Q: The target is a Trm112 family protein from a Planctomycetaceae bacterium.

Target sequence: MQTFNYDAVKDLIRCPKTRAPLVYTGNALVCCDPEARLRYPIVDGFPILLVDEATALSREEWATIMSEGGHDPVTGEKSETPASKA

Starting minibinder: NLKKKKKKKKIKRRFKRVMIEMKDTMIEKIKQSKSSKEKKKIIKQYKKVSSQLMQQMQIALQML

Co-folded model of the target and the binder:
Amino acid sequence: MQTFNYDAVKDLIRCPKTRAPLVYTGNALVCCDPEARLRYPIVDGFPILLVDEATALSREEWATIMSEGGHDPVTGEKSETPASKA
Amino acid sequence: NLKKKKKKKKIKRRFKRVMIEMKDTMIEKIKQSKSSKEKKKIIKQYKKVSSQLMQQMQIALQML
């Protein structure tokens, strides 16, 4: 079984429908667009970025995933402190 | 057999889509970049990850 290396791909992939960033849940990639709320499966360590293989999440489930991933549960925006040094 | 042929096509389609997404993201980042050094870094990252994913696809095809 191959493992998924999210850190290697995170800056290079976006939601194919919305172009929004993707949050890694440990077994899937979730679009940070609050309207689309698409979940893309990871199979045998490979991310499947096909809209027709994606699942639409409820707002509640999506919000939980955003919060756990460090994103705003309403907007999907990253919640990191903006005052961090460059 | 037909089941293996369909599965190979599915794996290749999934791989192709990821390559397209990574290429589009690389191009977008290059357009936004202000320096040649930053552009070279972006291209190097894309090439490295693309190679890793190509190898991953080849392993998946061999395991059919």

A: Every structure here is computed, so read each effect on binding as a prediction rather than a measurement.

Q: Do the binder mutations Q45D and L53E weaken binding?

A: Yes, they are predicted to. In the binder's second helix, Q45 rests against target L12 and L53 against target F46. The acidic replacements only graze these residues, and binder Q56 loses its hold on target G45 and F46. Charge probably suits this greasy surface poorly. The starting design remains the template.

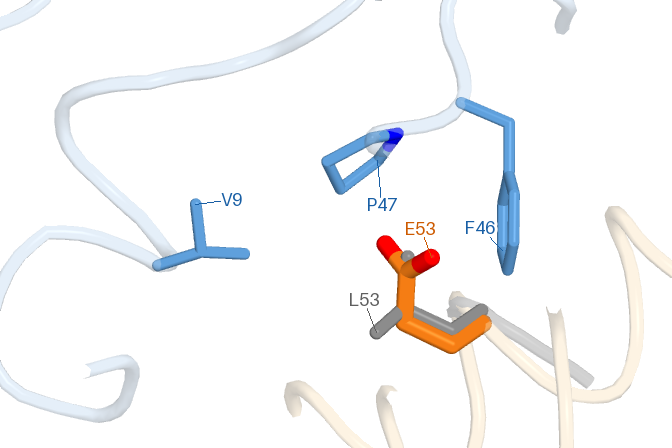
Binder L53E near target V9, F46 and P47, with the old side chain gray, the new one orange and target residues blue. Throughout, dashed lines are the polar contacts of just the one model drawn; the text goes by what most predictions agree on, which may be fewer bonds.

Q: Do R14I and Q56N leave affinity intact?

A: No, predicted affinity drops sharply. In the template, first-helix R14 lies against target I48 and L50 and forms a salt bridge with E53, while binder Q56 hydrogen-bonds to the target's Q2 and G45 backbone. Isoleucine cannot form that bridge, but the variant has no reliable placement, so the cause is uncertain.

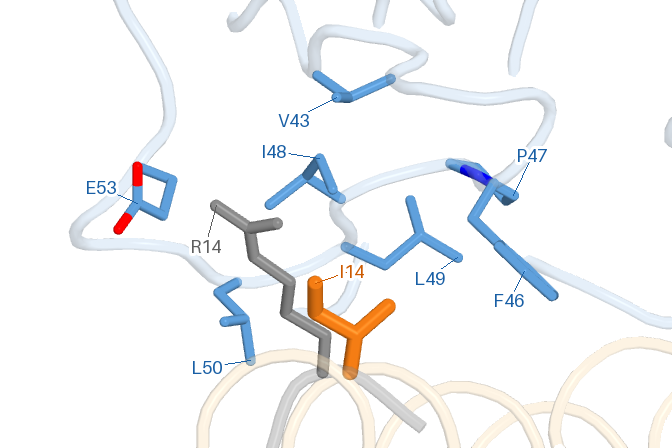
Binder R14I beside target F46, I48, L50 and E53.

Q: How do R14A, R17L and T25V alter the interaction?

A: The modelled interaction is diminished. Alanine 14 gives up the bridge to target E53, and leucine 17 touches target L50 but no longer L49. Valine resembles threonine without the hydroxyl, and position 25 loses its hydrogen bonds to target R19 and the L12 backbone. Any of these losses could contribute.

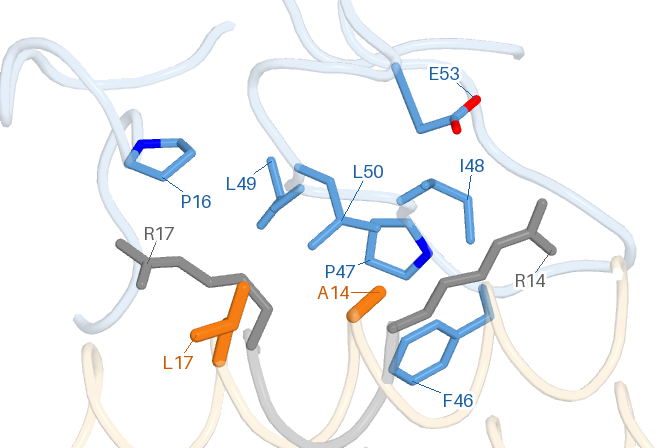
Binder R14A and R17L near target I48, L49, L50 and E53.

Q: So if I introduce K10R, V18L and K29R, does binding go down?

A: No, it is predicted to go up, and this variant becomes the template. Arginine 10 finds no lasting partner, and arginine 29 keeps lysine's hydrogen bond to the target's D11 backbone. Leucine 18 retains target P47 and L49 but leaves F46, which binder M57 now reaches. The longer leucine may fit this nonpolar patch better, though the contacts do not single out a cause.

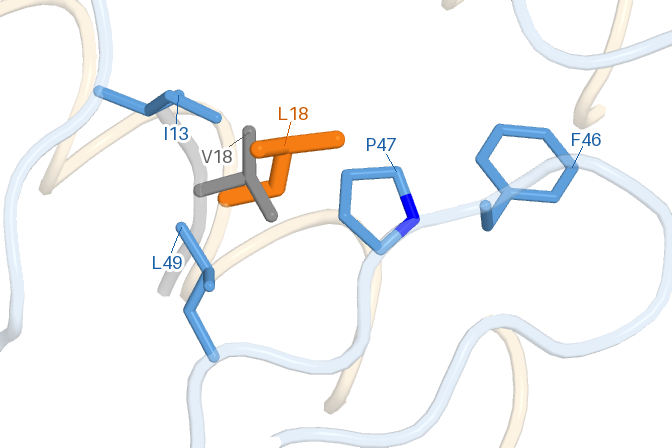
Binder V18L among target I13, F46, P47 and L49.

Q: Do T25Y and L53V weaken binding?

A: Yes, severely, according to the prediction. Tyrosine spreads across target D11 through R14, but threonine's hydrogen bonds disappear, as does the bridge from binder E28 to target R19. The smaller valine 53 still touches target F46. The added surface apparently fails to replace those polar links.

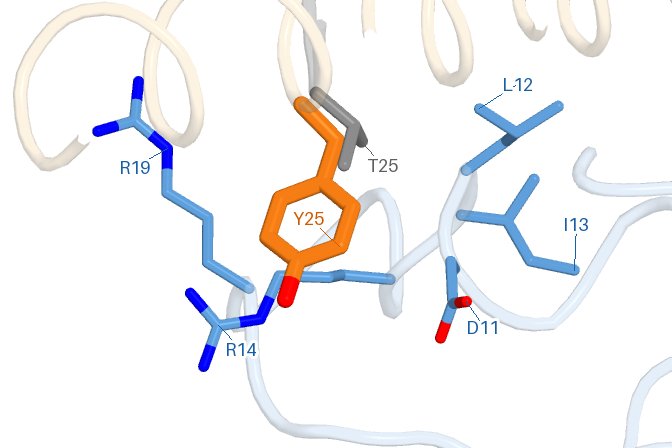
Binder T25Y beside target D11, L12, I13, R14 and R19.

Q: Does affinity survive L18I, E21A and D24F?

A: No, computed affinity falls steeply, and the binder's position becomes uncertain. Template E21 touches target P16 and L49 and pairs with R19, which binder D24 only brushes. Alanine removes most of that side chain, and isoleucine changes the shape offered to target P47 and L49, but their effects cannot be separated.

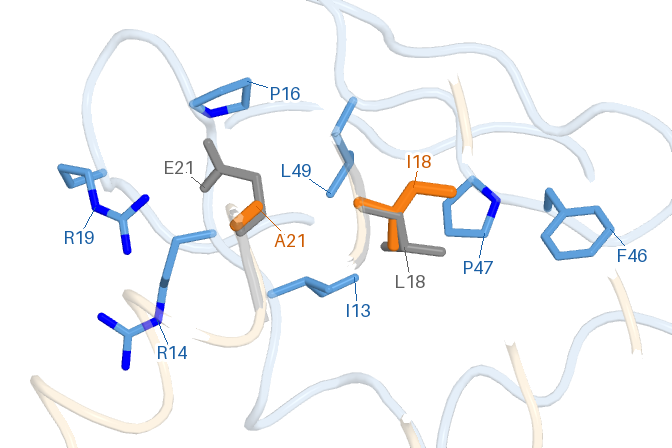
Binder E21A and L18I, overlaid on the template's pose, near target P16, R19, P47 and L49.

Q: What do R14Y, M22L and V49Y do to the interaction?

A: It is expected to be greatly diminished, with no dependable binding arrangement. Tyrosine 14 lacks the charge to pair with target E53. Binder M22 and V49 both sit against target L12 in the template, so a branched leucine and a bulky tyrosine might crowd that spot.

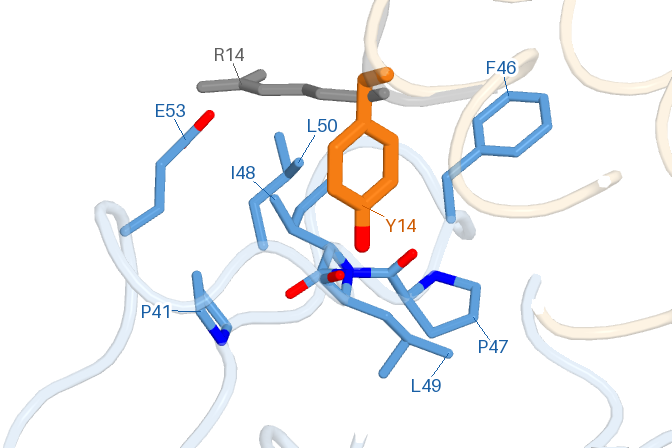
Binder R14Y, overlaid on the template's pose, near target I48, L50 and E53.

Q: If I introduce E21I and L53F, does binding drop?

A: No, predicted binding rises, and both mutations join the template. Isoleucine 21 gives up the salt bridge to target R19, but keeps P16 and L49 and adds I13 and the target's R14. Phenylalanine 53 extends from target F46 to V9 and P47, while binder F15 and L18 regain F46. Broader nonpolar contact plausibly outweighs the lost bridge, though neither mutation is tested alone.

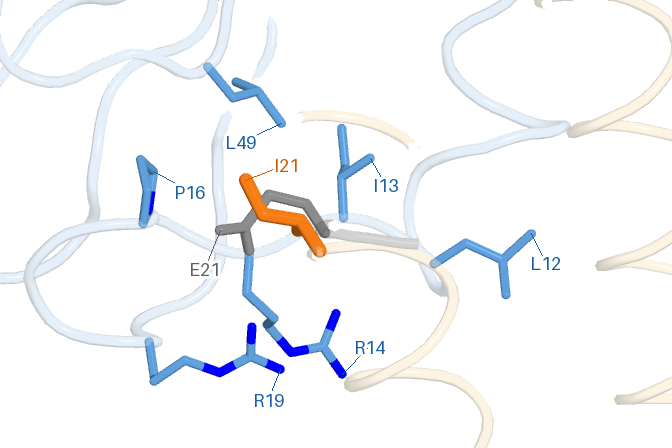
Binder E21I among target I13, R14, P16, R19 and L49.

Q: Do R17S and Y46R weaken binding?

A: No, modelled binding looks essentially unaffected, so the template stays. Serine keeps arginine's contact with target L50 and adds a hydrogen bond to the L49 backbone. Arginine 46 leans on target L12, which tyrosine hardly reached. These gains may be offset by binder L18 losing target L49.

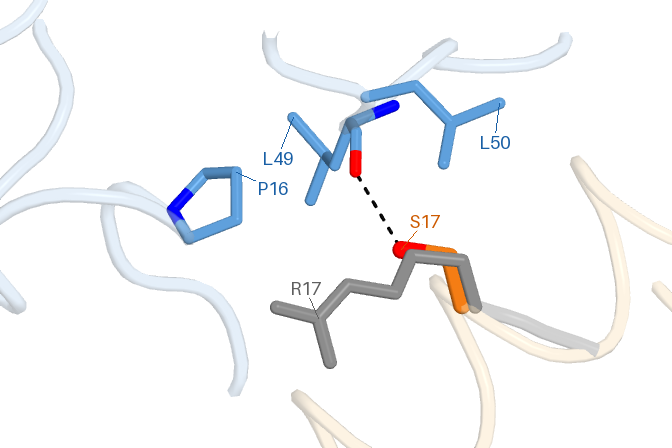
Binder R17S near target P16, L49 and L50.

Q: Do R17Q and Q56N leave affinity intact?

A: Yes, predicted affinity is about the same, and neither is kept. Glutamine 17 still meets target L50. Asparagine 56 trades a hydrogen bond to the target's D44 backbone for bonds to the Q2 and G45 backbone. This tolerance points toward R14I as the earlier problem alongside Q56N, although the template has since changed.

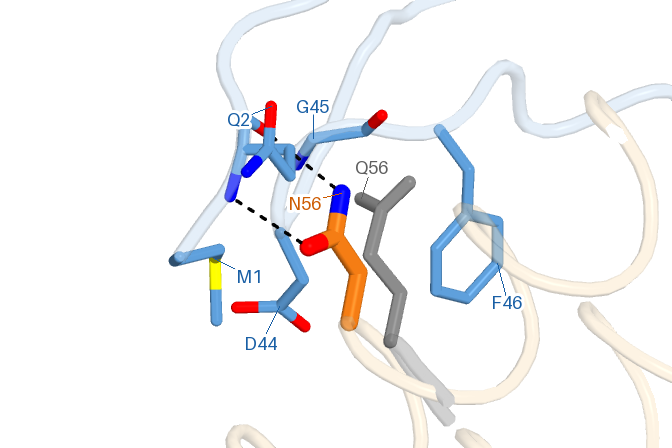
Binder Q56N near target M1, Q2, D44 and G45.

Q: How do R17L and F53W alter the interaction?

A: It is diminished in the prediction. Leucine still touches target L50, and tryptophan covers V9, F46 and P47 as phenylalanine does. However, binder L18 loses target F46, and Q56 loses its bond to the target's D44 backbone. The larger ring may displace its neighbours, but R17L could also contribute.

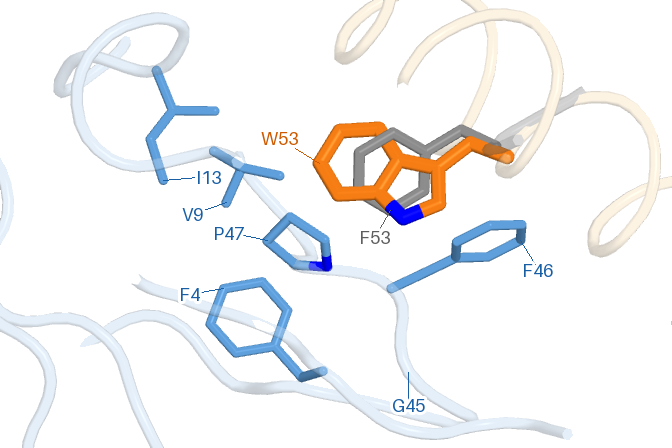
Binder F53W beside target V9, F46 and P47.

Q: So with L18E and M22Q, does binding go down?

A: Yes, it is predicted to drop heavily, and the binder has no trustworthy placement. Template L18 covers target F46, P47 and L49, and M22 covers L12. Burying a charge and an amide against those nonpolar residues would probably cost hydration with little in return.

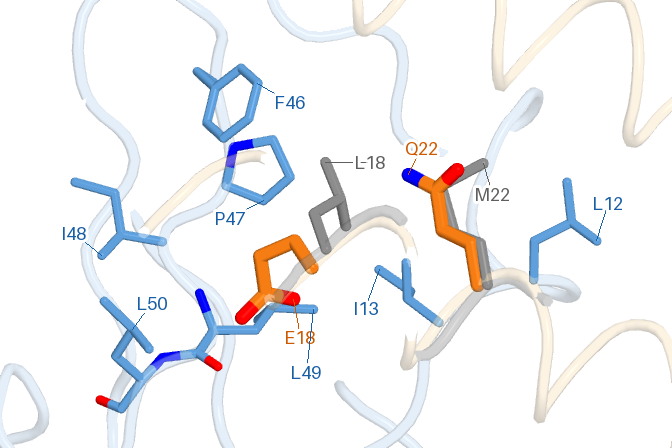
Binder L18E and M22Q, overlaid on the template's pose, near target L12, F46, P47 and L49.

Q: Do L18F, E28D and R29I weaken binding?

A: Yes, the prediction is weaker. Phenylalanine 18 loses target L49, and binder F53 loses P47, suggesting an awkward fit. Aspartate 28 preserves the bridge to target R19, but isoleucine 29 cannot supply arginine's hydrogen bond to the D11 backbone.

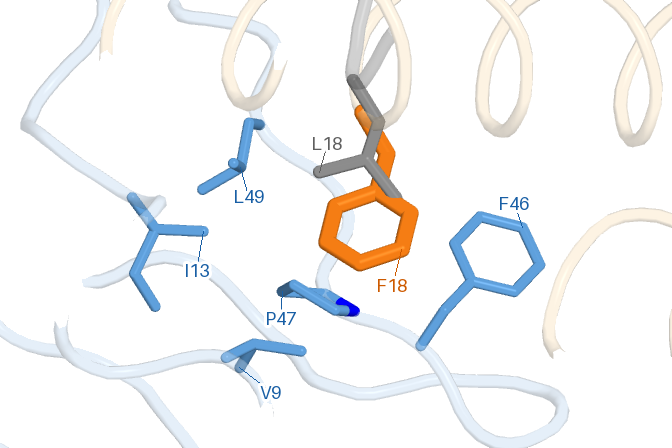
Binder L18F among target F46, P47 and L49.

Q: Is affinity preserved with R14L and T25I?

A: No, computed affinity drops greatly. Both replacements keep their nonpolar contacts, yet position 14 loses its bridge to target E53, and position 25 its hydrogen bonds to target L12 and R19. Hydrophobic contact alone seems insufficient for this pair.

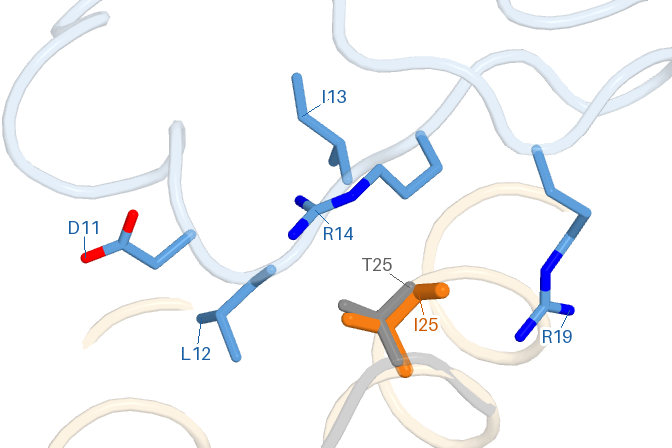
Binder T25I near target L12, R14 and R19.

Q: What happens to the interaction with R14Q, T25A and Y46V?

A: The modelled interaction is much diminished. Glutamine 14 hydrogen-bonds to target E53 in place of the salt bridge. Alanine 25 still touches target L12 but loses threonine's hydrogen bonds. Valine 46 gains contact with L12, apparently too little to compensate.

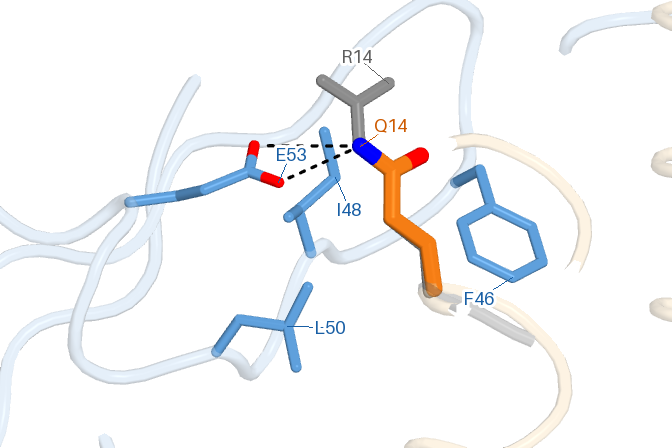
Binder R14Q near target I48, L50 and E53.

Q: If I introduce T25W, F53I and Q56L, does binding go down?

A: Yes, predicted binding plunges, and the complex is too uncertain to read new contacts. The mutations remove threonine's hydroxyl, the ring covering target V9, F46 and P47, and the amide near the target's D44 backbone. Which matters most is unresolved.

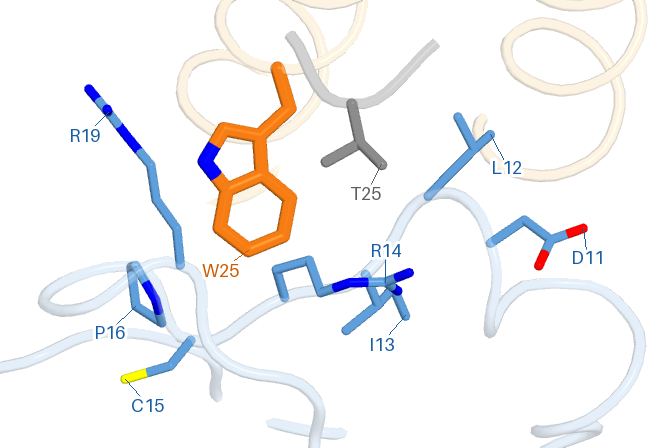
Binder T25W near target L12, R14 and R19.

Q: Do R13F and Y46L weaken binding?

A: No, predicted binding is little changed, and the template stays. Phenylalanine 13 keeps target L50 but loses the bridge to D52. Binder R10 now pairs with target D52 and E53, which may compensate. Leucine 46, like tyrosine, only skims target L12.

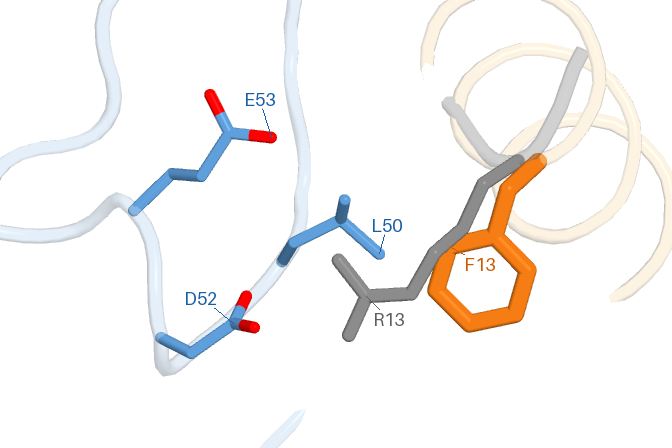
Binder R13F near target L50, D52 and E53.

Q: Do R17L and L18A leave affinity intact?

A: No, expected affinity drops. Leucine 17 retains target L50, while alanine 18 keeps only F46 and loses P47 and L49. An underfilled patch is a likely reason, though every variant carrying R17L fares worse, so it may share the blame.

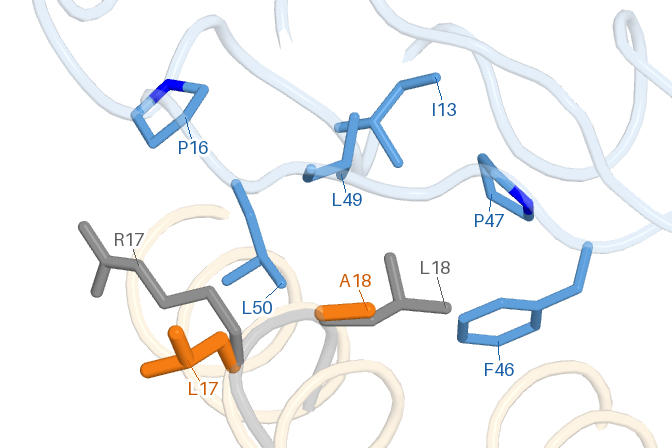
Binder L18A and R17L near target F46, P47, L49 and L50.

Q: How do T25Y, E28Y and R29V alter the interaction?

A: It is predicted to be diminished. Tyrosine 25 hydrogen-bonds to the target's R14 instead of L12 and R19. Tyrosine 28 and valine 29 find no stable partners, giving up the links to target R19 and D11. One new bond seems not to replace that polar network.

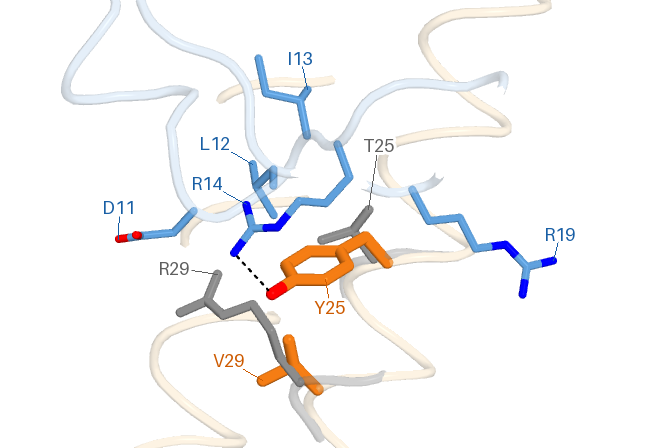
Binder T25Y and R29V near target D11, L12, R14 and R19.

Q: Which design is best overall?

A: The template carrying K10R, V18L, E21I, K29R and L53F. It is predicted to bind far better than the start, with a confidently modelled interface.

Final sequence: NLKKKKKKKRIKRRFKRLMIIMKDTMIERIKQSKSSKEKKKIIKQYKKVSSQFMQQMQIALQML

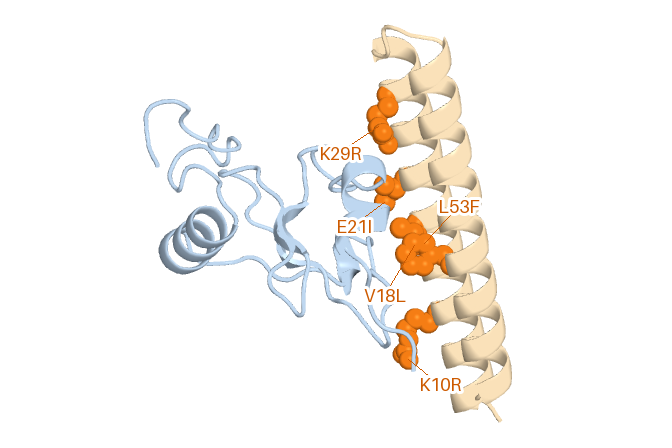
The final complex, with the target pale blue, the binder pale orange and side chains that differ from the start as orange spheres.

Q: What does this target want from a binder?

A: The predictions favor a fitted hydrophobic core: binder L18 on target F46, P47 and L49, I21 on I13, P16 and L49, and F53 on V9, F46 and P47, with binder M22 and V49 against target L12. Around it they favor polar anchors: binder R14 paired with target E53, T25 bonding to target R19 and the L12 backbone, an acid at 28 facing R19, and a basic side chain at 29 reaching the D11 backbone. Binder positions 13, 46 and 56 tolerate some change, and 17 accepts serine or glutamine.

They disfavor charge at binder 18 or 53, a larger or smaller residue than L18 or F53, and any tested replacement of binder R14 or T25. Because the mutations always come in groups, each single-position preference remains an inference.